The target was a stress protein of the CspA family.

Target sequence: MQEGTVKFFNEAKGFGFITPADGSKDIFVHSSGLNTRSIQENDKVVFDVQKSDKGLNAVNVKLA

Starting antibody Fv, with each chain numbered sequentially: VH: DVQLVESGGGLVQPGGSRKLSCAASGFTFSKYAMHWVRQAPEMGLEWVAYIQGGNDNQYYGDTVKGRFTISRDNPKNTLFLQMTSLRSEDTAMYYCARDLGDMFIPIFAMAYWGQGTSVTVSS VL: NIMLTQSPSSLAVSAGERVTMSCKSTQSLFQKYLKKIQLAWYQQKPGQSPKLLIYWASTRASGVPDRFTGSGSGTDFTLTINSVQPEDLAVYYCHQSYDGDTFGGGTKLEIK

All structures and effects described here come from prediction, and real binding may differ.

## Trial 1: CDR-H3 and CDR-L1

The first trial combined H:Phe104→Ser/H:Pro106→Ile/L:Tyr33→Leu (H: and L: mark the heavy and light chains; unprefixed residues are the target's). H:Phe104 lay against Gln50, Ser52, Lys54 and Asn57, H:Pro106 against Phe28, and L:Tyr33 against Lys7, Phe8 and Phe17.

The prediction was a large regression from the parent sequence, the best design so far. No reliable binding arrangement emerged. Removing aromatic rings and a loop-stiffening proline together probably cost too much, though no single mutation could be blamed.

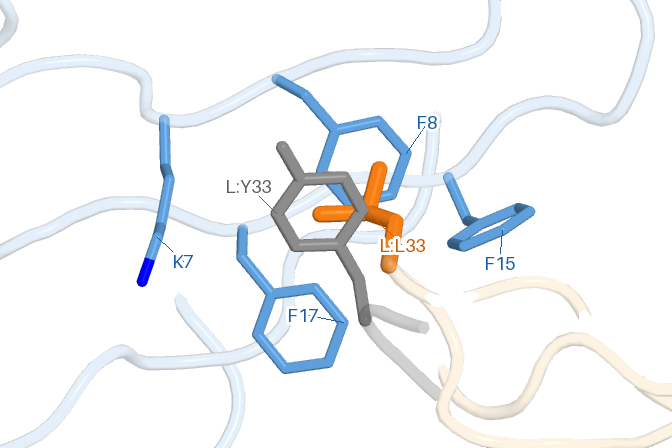
L:Tyr33→Leu overlaid on the parent's pose near Lys7, Phe8, Phe15 and Phe17, with the old side chain gray, the new one orange and target residues blue. Each close-up shows one of several predicted models, with close polar atoms joined by dashes; the text follows the consensus of the predictions, so the two can differ.

## Trial 2: CDR-L3

L:Tyr98→Leu replaced a residue with no consistent target contact. The model suggested stronger binding, and this became the parent sequence. The leucine only grazed Asn10, while H:Pro106 gained contact with Phe15. The smaller side chain may have let neighboring loops settle better.

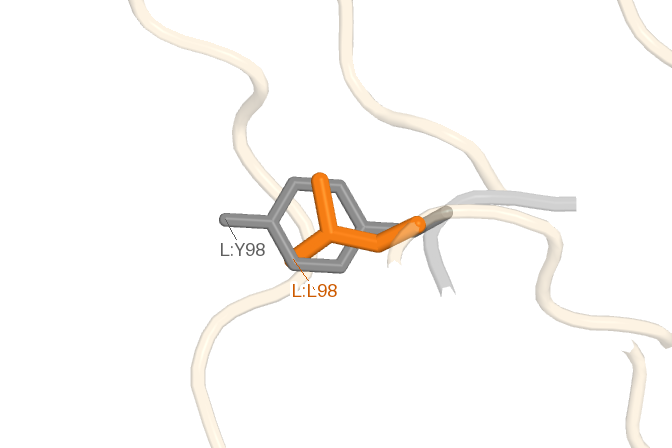
L:Tyr98→Leu, with no target residue near enough to draw.

## Trial 3: CDR-H2 and CDR-H3

In H:Tyr50→Leu/H:Met103→Ile/H:Ile105→Glu, the tyrosine had brushed Ala12 and Lys13. The methionine rested on His30 and hydrogen-bonded through its backbone to Asn57, and the isoleucine lay along Lys54.

With these introduced, the predicted complex was tighter, and all were carried forward. H:Glu105 kept the packing against Lys54 and added a salt bridge, a plausible but unisolated source of the gain. H:Ile103 held only His30, H:Leu50 brushed Ala12, and H:Asn55 gained a hydrogen bond to Ser31.

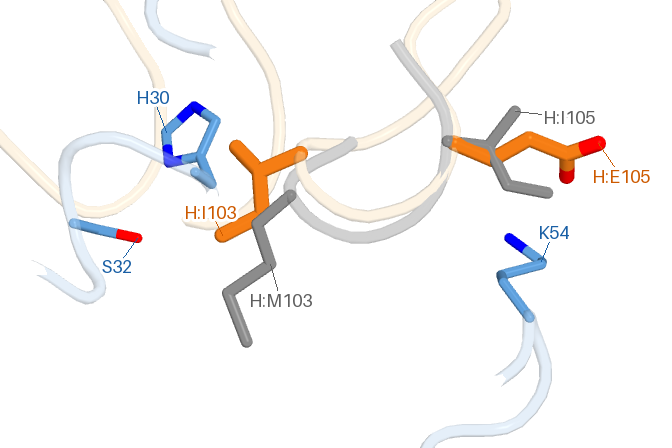
H:Met103→Ile/H:Ile105→Glu with His30, Ser32 and Lys54.

## Trial 4: CDR-H2 and the light chain

Next came H:Asn55→Ser/L:Gln31→Asp/L:Leu34→Ile/L:Gly100→Asp. H:Asn55 bonded to Ser31, L:Gln31 touched Phe15, L:Leu34 covered Phe15 and Phe17, and the L:Gly100 backbone bonded to Lys13.

The set was a predicted step back from the parent sequence. The hydrogen bonds survived, but L:Asp31 hardly reached Phe15, and both L:Ile34 and L:Tyr33 lost Phe17. Poorer coverage of these aromatic rings was a likely cause.

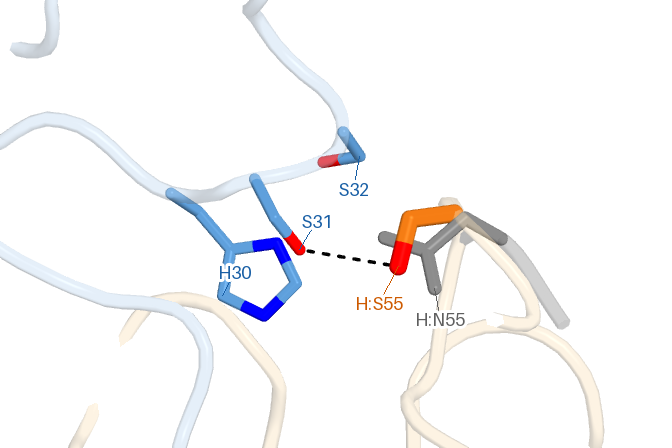
H:Asn55→Ser beside His30, Ser31 and Ser32.

## Trial 5: Heavy position 57

H:Asn57→Asp put a negative charge on a residue that just reached Ser31. The expected effect was much weaker binding. The aspartate still grazed Ser31, but H:Gln52 lost its hydrogen bonds to Ser31 and the Glu11 and Ala12 backbone, turning to the Lys13 backbone instead. The charge apparently disturbed this nearby polar network.

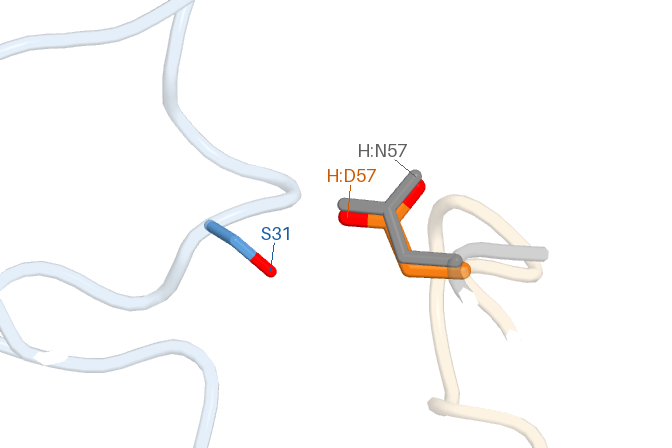
H:Asn57→Asp beside Ser31.

## Trial 6: Heavy position 99

H:Asp99→Glu lengthened a CDR-H3 side chain that had no stable contact with the target. The modelled complex became tighter, and the mutation was kept. The glutamate made no stable contact either, so the contacts did not explain the gain.

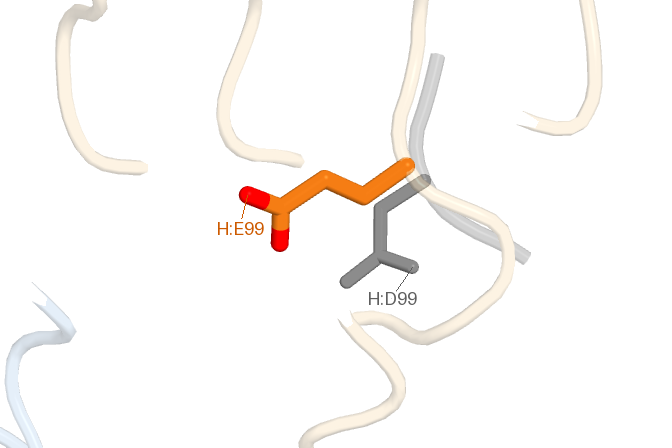
H:Asp99→Glu, with no target residue within drawing range.

## Trial 7: Heavy position 53

H:Gly53→Ala added a methyl group where CDR-H2 skimmed His30 and Ser32. This was a computed regression from the parent sequence. The alanine also skimmed Ser31, while H:Tyr59 lost its packing against Glu11. Even a small addition may have shifted the loop.

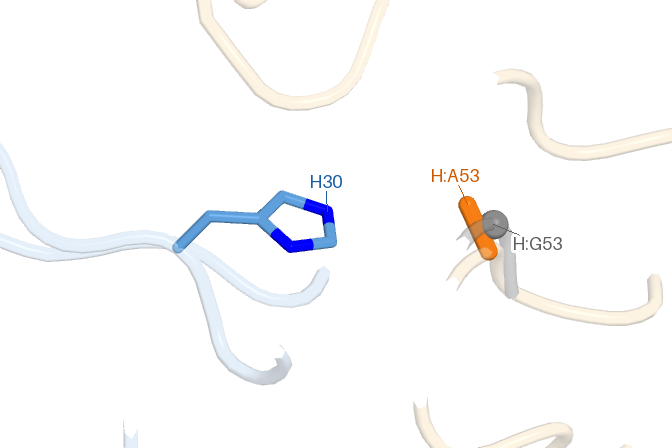
H:Gly53→Ala near His30.

## Trial 8: CDR-H3 and CDR-L3

This trial made H:Asp102→Tyr/H:Ile103→Met/L:Ser97→Asn/L:Gly100→Val. H:Asp102, initially paired with Lys54, by now had no steady partner. H:Ile103 rested on His30, L:Ser97 brushed Lys13, and the L:Gly100 backbone bonded to Lys13.

Binding was predicted to strengthen, giving a new parent sequence. H:Tyr102 hydrogen-bonded to Asp53 and lay against Lys54, as suits a ring with a polar tip. H:Met103 and L:Asn97 kept their predecessors' contacts, while L:Val100 lost the bond and merely grazed Ala12. H:Asn55 also reached Ser32, and H:Phe104 reached His30. The tyrosine was a plausible contributor, but was not tested alone.

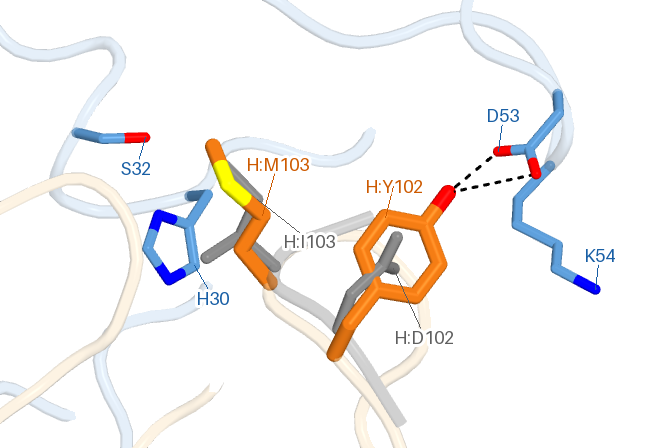
H:Asp102→Tyr/H:Ile103→Met with His30, Ser32, Asp53 and Lys54.

## Trial 9: Light position 34

L:Leu34→Tyr enlarged the CDR-L1 residue covering Phe15 and Phe17. With it, the predicted complex was far weaker. The tyrosine touched Phe15 and Phe28 but left Phe17. Despite some new heavy-chain contacts, H:Asn55 lost Ser31 and Ser32, and H:Tyr102 lost Asp53. The bulkier ring probably shifted the target against the heavy chain.

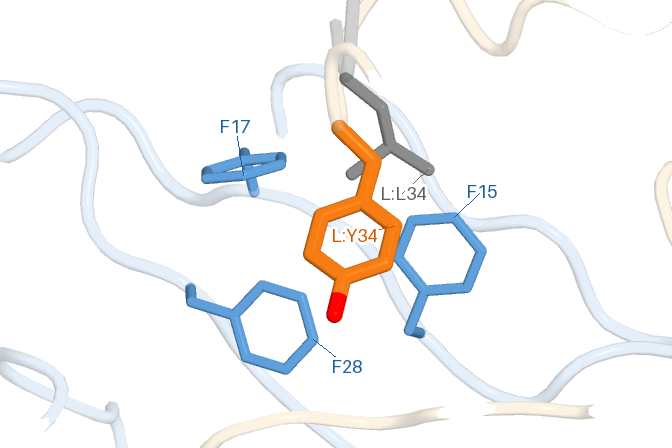
L:Leu34→Tyr among Phe15, Phe17 and Phe28.

## Trial 10: Both chains

The mutations were H:Asn57→Lys/H:Met103→Ile/L:Tyr33→Glu/L:Asn97→Ser. The old residues, in that order, grazed Ser31, rested on His30, spanned Lys7, Phe8 and Phe17, and grazed Lys13.

The prediction showed essentially no change, so the parent sequence stayed. H:Lys57 bonded to the Arg37 backbone, while L:Glu33 retained Phe8 and Phe17 but lost Lys7. The other positions kept their contacts. A gain and a loss may have cancelled.

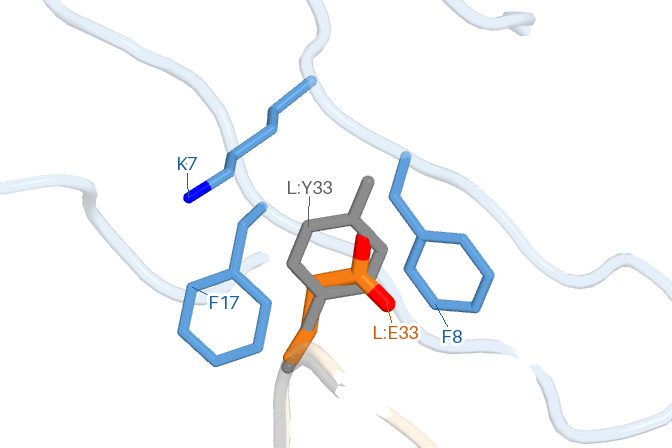
L:Tyr33→Glu near Lys7, Phe8 and Phe17.

## Trial 11: Light position 34 again

L:Leu34→Trp put a still larger ring in place of the leucine on Phe15 and Phe17. The model indicated much weaker binding. Tryptophan reached both and Phe28 too, yet H:Asn55 and H:Tyr102 suffered the same losses as with tyrosine. Extra aromatic contact here seemed to come at the heavy chain's expense.

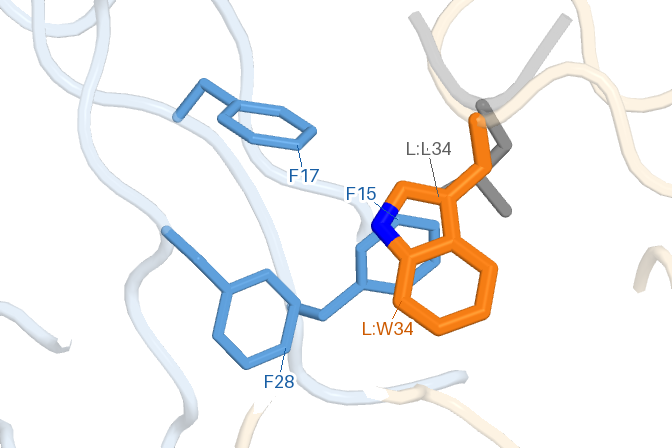
L:Leu34→Trp among Phe15, Phe17 and Phe28.

## Trial 12: Heavy position 54

H:Gly54→Gln added a polar side chain where CDR-H2 lightly touched Ser32. The modelled complex was far weaker. Glutamine settled against Ser32, but H:Asn55 lost Ser31 and Ser32, and H:Phe104 lost His30. There appeared to be little room beside this short target helix.

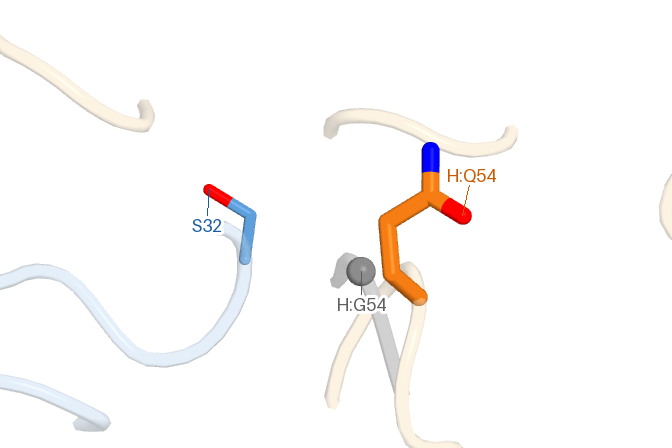
H:Gly54→Gln beside Ser32, with the old binder overlaid on the new pose.

## Trial 13: Heavy position 59

H:Tyr59→Phe removed the hydroxyl from a CDR-H2 residue that lay against Glu11 and Ala12 and bonded to the Glu11 backbone. Predicted binding was about level with the parent sequence, which was retained. Phenylalanine preserved the packing without the hydrogen bond, suggesting that the hydroxyl added little.

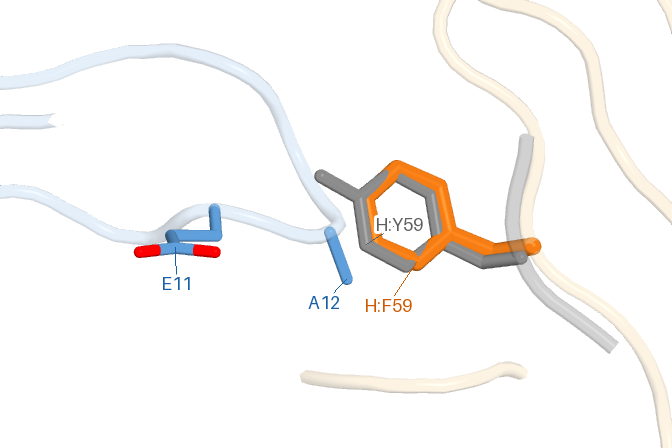
H:Tyr59→Phe beside Glu11 and Ala12.

## Trial 14: CDR-H3 and the light chain

In H:Tyr102→Lys/L:Leu34→Gly/L:Asp99→Asn/L:Asp101→Ser, the tyrosine had engaged Asp53 and Lys54, and the leucine Phe15 and Phe17. L:Asp99 brushed Asn10, Ala12 and Lys13, and L:Asp101 formed a salt bridge with Lys13.

Binding was expected to weaken greatly, and the model could not place the antibody with confidence. The set stripped away hydrophobic contact and made the binder more positive near target lysines. Either could have contributed.

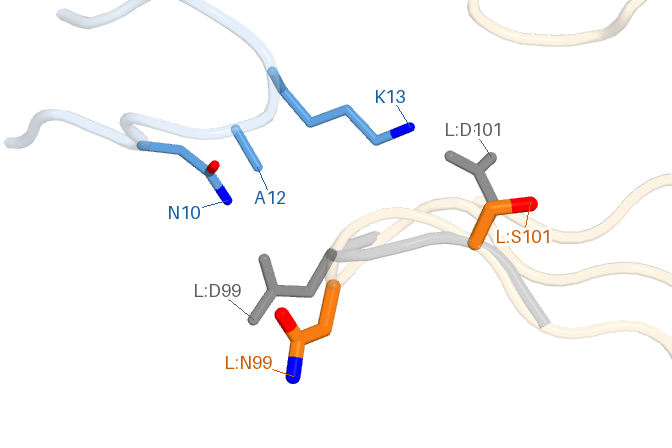
L:Asp99→Asn/L:Asp101→Ser overlaid on the parent's pose near Asn10, Ala12 and Lys13.

## Trial 15: Light position 33

L:Tyr33→Asn shortened the residue spanning Lys7, Phe8 and Phe17. Once it was introduced, the predicted complex was weaker. Asparagine kept the phenylalanines but lost Lys7, and probably offered less surface than the ring. Glutamate had lost the same contact in trial 10, where its charge or the accompanying mutations may have compensated.

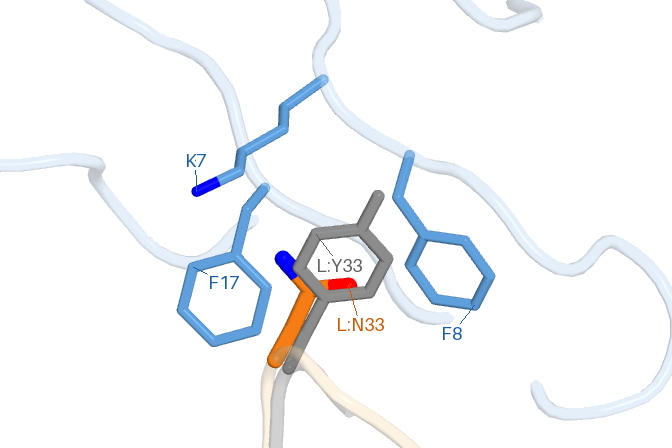
L:Tyr33→Asn near Lys7, Phe8 and Phe17.

## Trial 16: The heavy-chain loops

This trial combined H:Asn57→Ser/H:Met103→Ser/H:Phe104→Met/H:Pro106→Tyr. H:Asn57 grazed Ser31, H:Met103 rested on His30, and H:Pro106 on Phe28. H:Phe104 sat among Phe28, His30, Ser52 and the target's Asn57.

The result was a large predicted regression. H:Ser57 had no stable contact, though H:Ser103 and H:Tyr106 kept their partners. H:Met104 traded His30 and Ser52 for Lys54 and Gly55. H:Gln52 lost its bond to Glu11, and H:Asn55 lost Ser31 and Ser32. Reshaping CDR-H3 may have unsettled CDR-H2 as well.

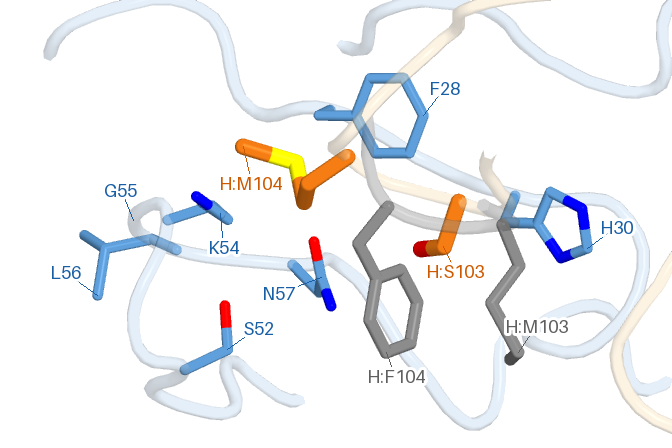
H:Met103→Ser/H:Phe104→Met with Phe28, His30, Ser52, Lys54 and the target's Asn57.

## Trial 17: Heavy position 54 again

H:Gly54→Leu placed a hydrophobic side chain where glycine skimmed Ser32. The model pointed to much weaker binding. Leucine met Ser32 and H:Phe104 gained Lys54, but H:Asn55 lost Ser32, and H:Tyr102 lost Asp53 and Lys54. As glutamine had fared similarly, bulk or the loss of glycine's backbone freedom seemed more important than polarity.

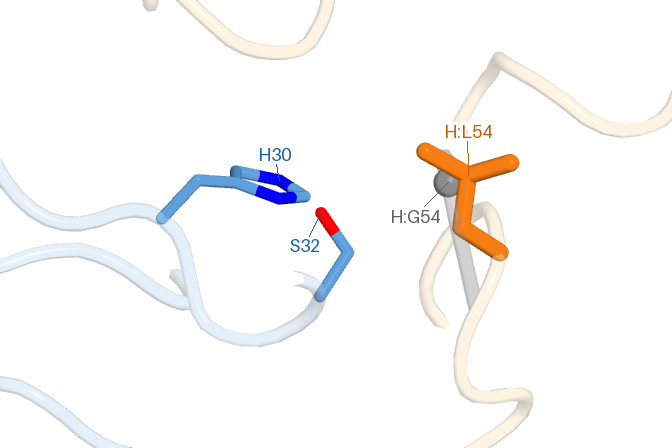
H:Gly54→Leu near His30 and Ser32.

## The resulting design

The best design was the parent sequence established in trial 8, with a confidently modelled interface and far better predicted binding than the start. It carried H:Tyr50→Leu/H:Asp99→Glu/H:Asp102→Tyr/H:Ile105→Glu/L:Ser97→Asn/L:Tyr98→Leu/L:Gly100→Val, with H:Met103 restored.

Final sequence: VH: DVQLVESGGGLVQPGGSRKLSCAASGFTFSKYAMHWVRQAPEMGLEWVALIQGGNDNQYYGDTVKGRFTISRDNPKNTLFLQMTSLRSEDTAMYYCARELGYMFEPIFAMAYWGQGTSVTVSS VL: NIMLTQSPSSLAVSAGERVTMSCKSTQSLFQKYLKKIQLAWYQQKPGQSPKLLIYWASTRASGVPDRFTGSGSGTDFTLTINSVQPEDLAVYYCHQNLDVDTFGGGTKLEIK

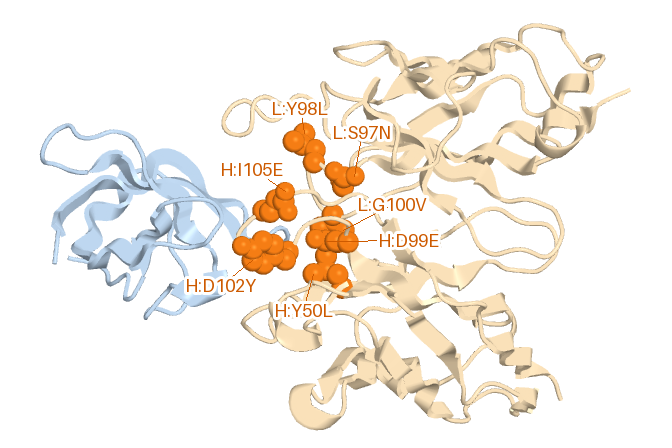
The final complex, with the target pale blue, the binder pale orange and side chains differing from the start as orange spheres.

## What this target wants

The predictions favored well-fitted hydrophobic cover for the target's aromatic face of Phe8, Phe15, Phe17, Phe28 and His30. L:Tyr33, L:Leu34, H:Phe104, H:Pro106 and H:Phe108 supplied it, helped by L:Gln31 and by methionine or isoleucine at H:103. Leucine at L:34 was preferred to larger rings, and tyrosine at L:33 to asparagine.

Around that face, the favored design paired acids with lysines, H:Glu105 with Lys54 and L:Asp101 with Lys13, while H:Tyr102 engaged Asp53 and Lys54. In CDR-H2, it used the amides of H:Gln52 and H:Asn55 to hydrogen-bond to the Glu11–Ala12 backbone and Ser31, with either tyrosine or phenylalanine suiting H:59. H:Glu99 and L:Leu98 also helped despite little direct contact.

The predictions argued against replacing the glycines at H:53 and H:54, placing aspartate at H:57, or removing several hydrophobic or charged contacts at once. A larger side chain that gained contacts locally often cost the binder its hydrogen bonds elsewhere.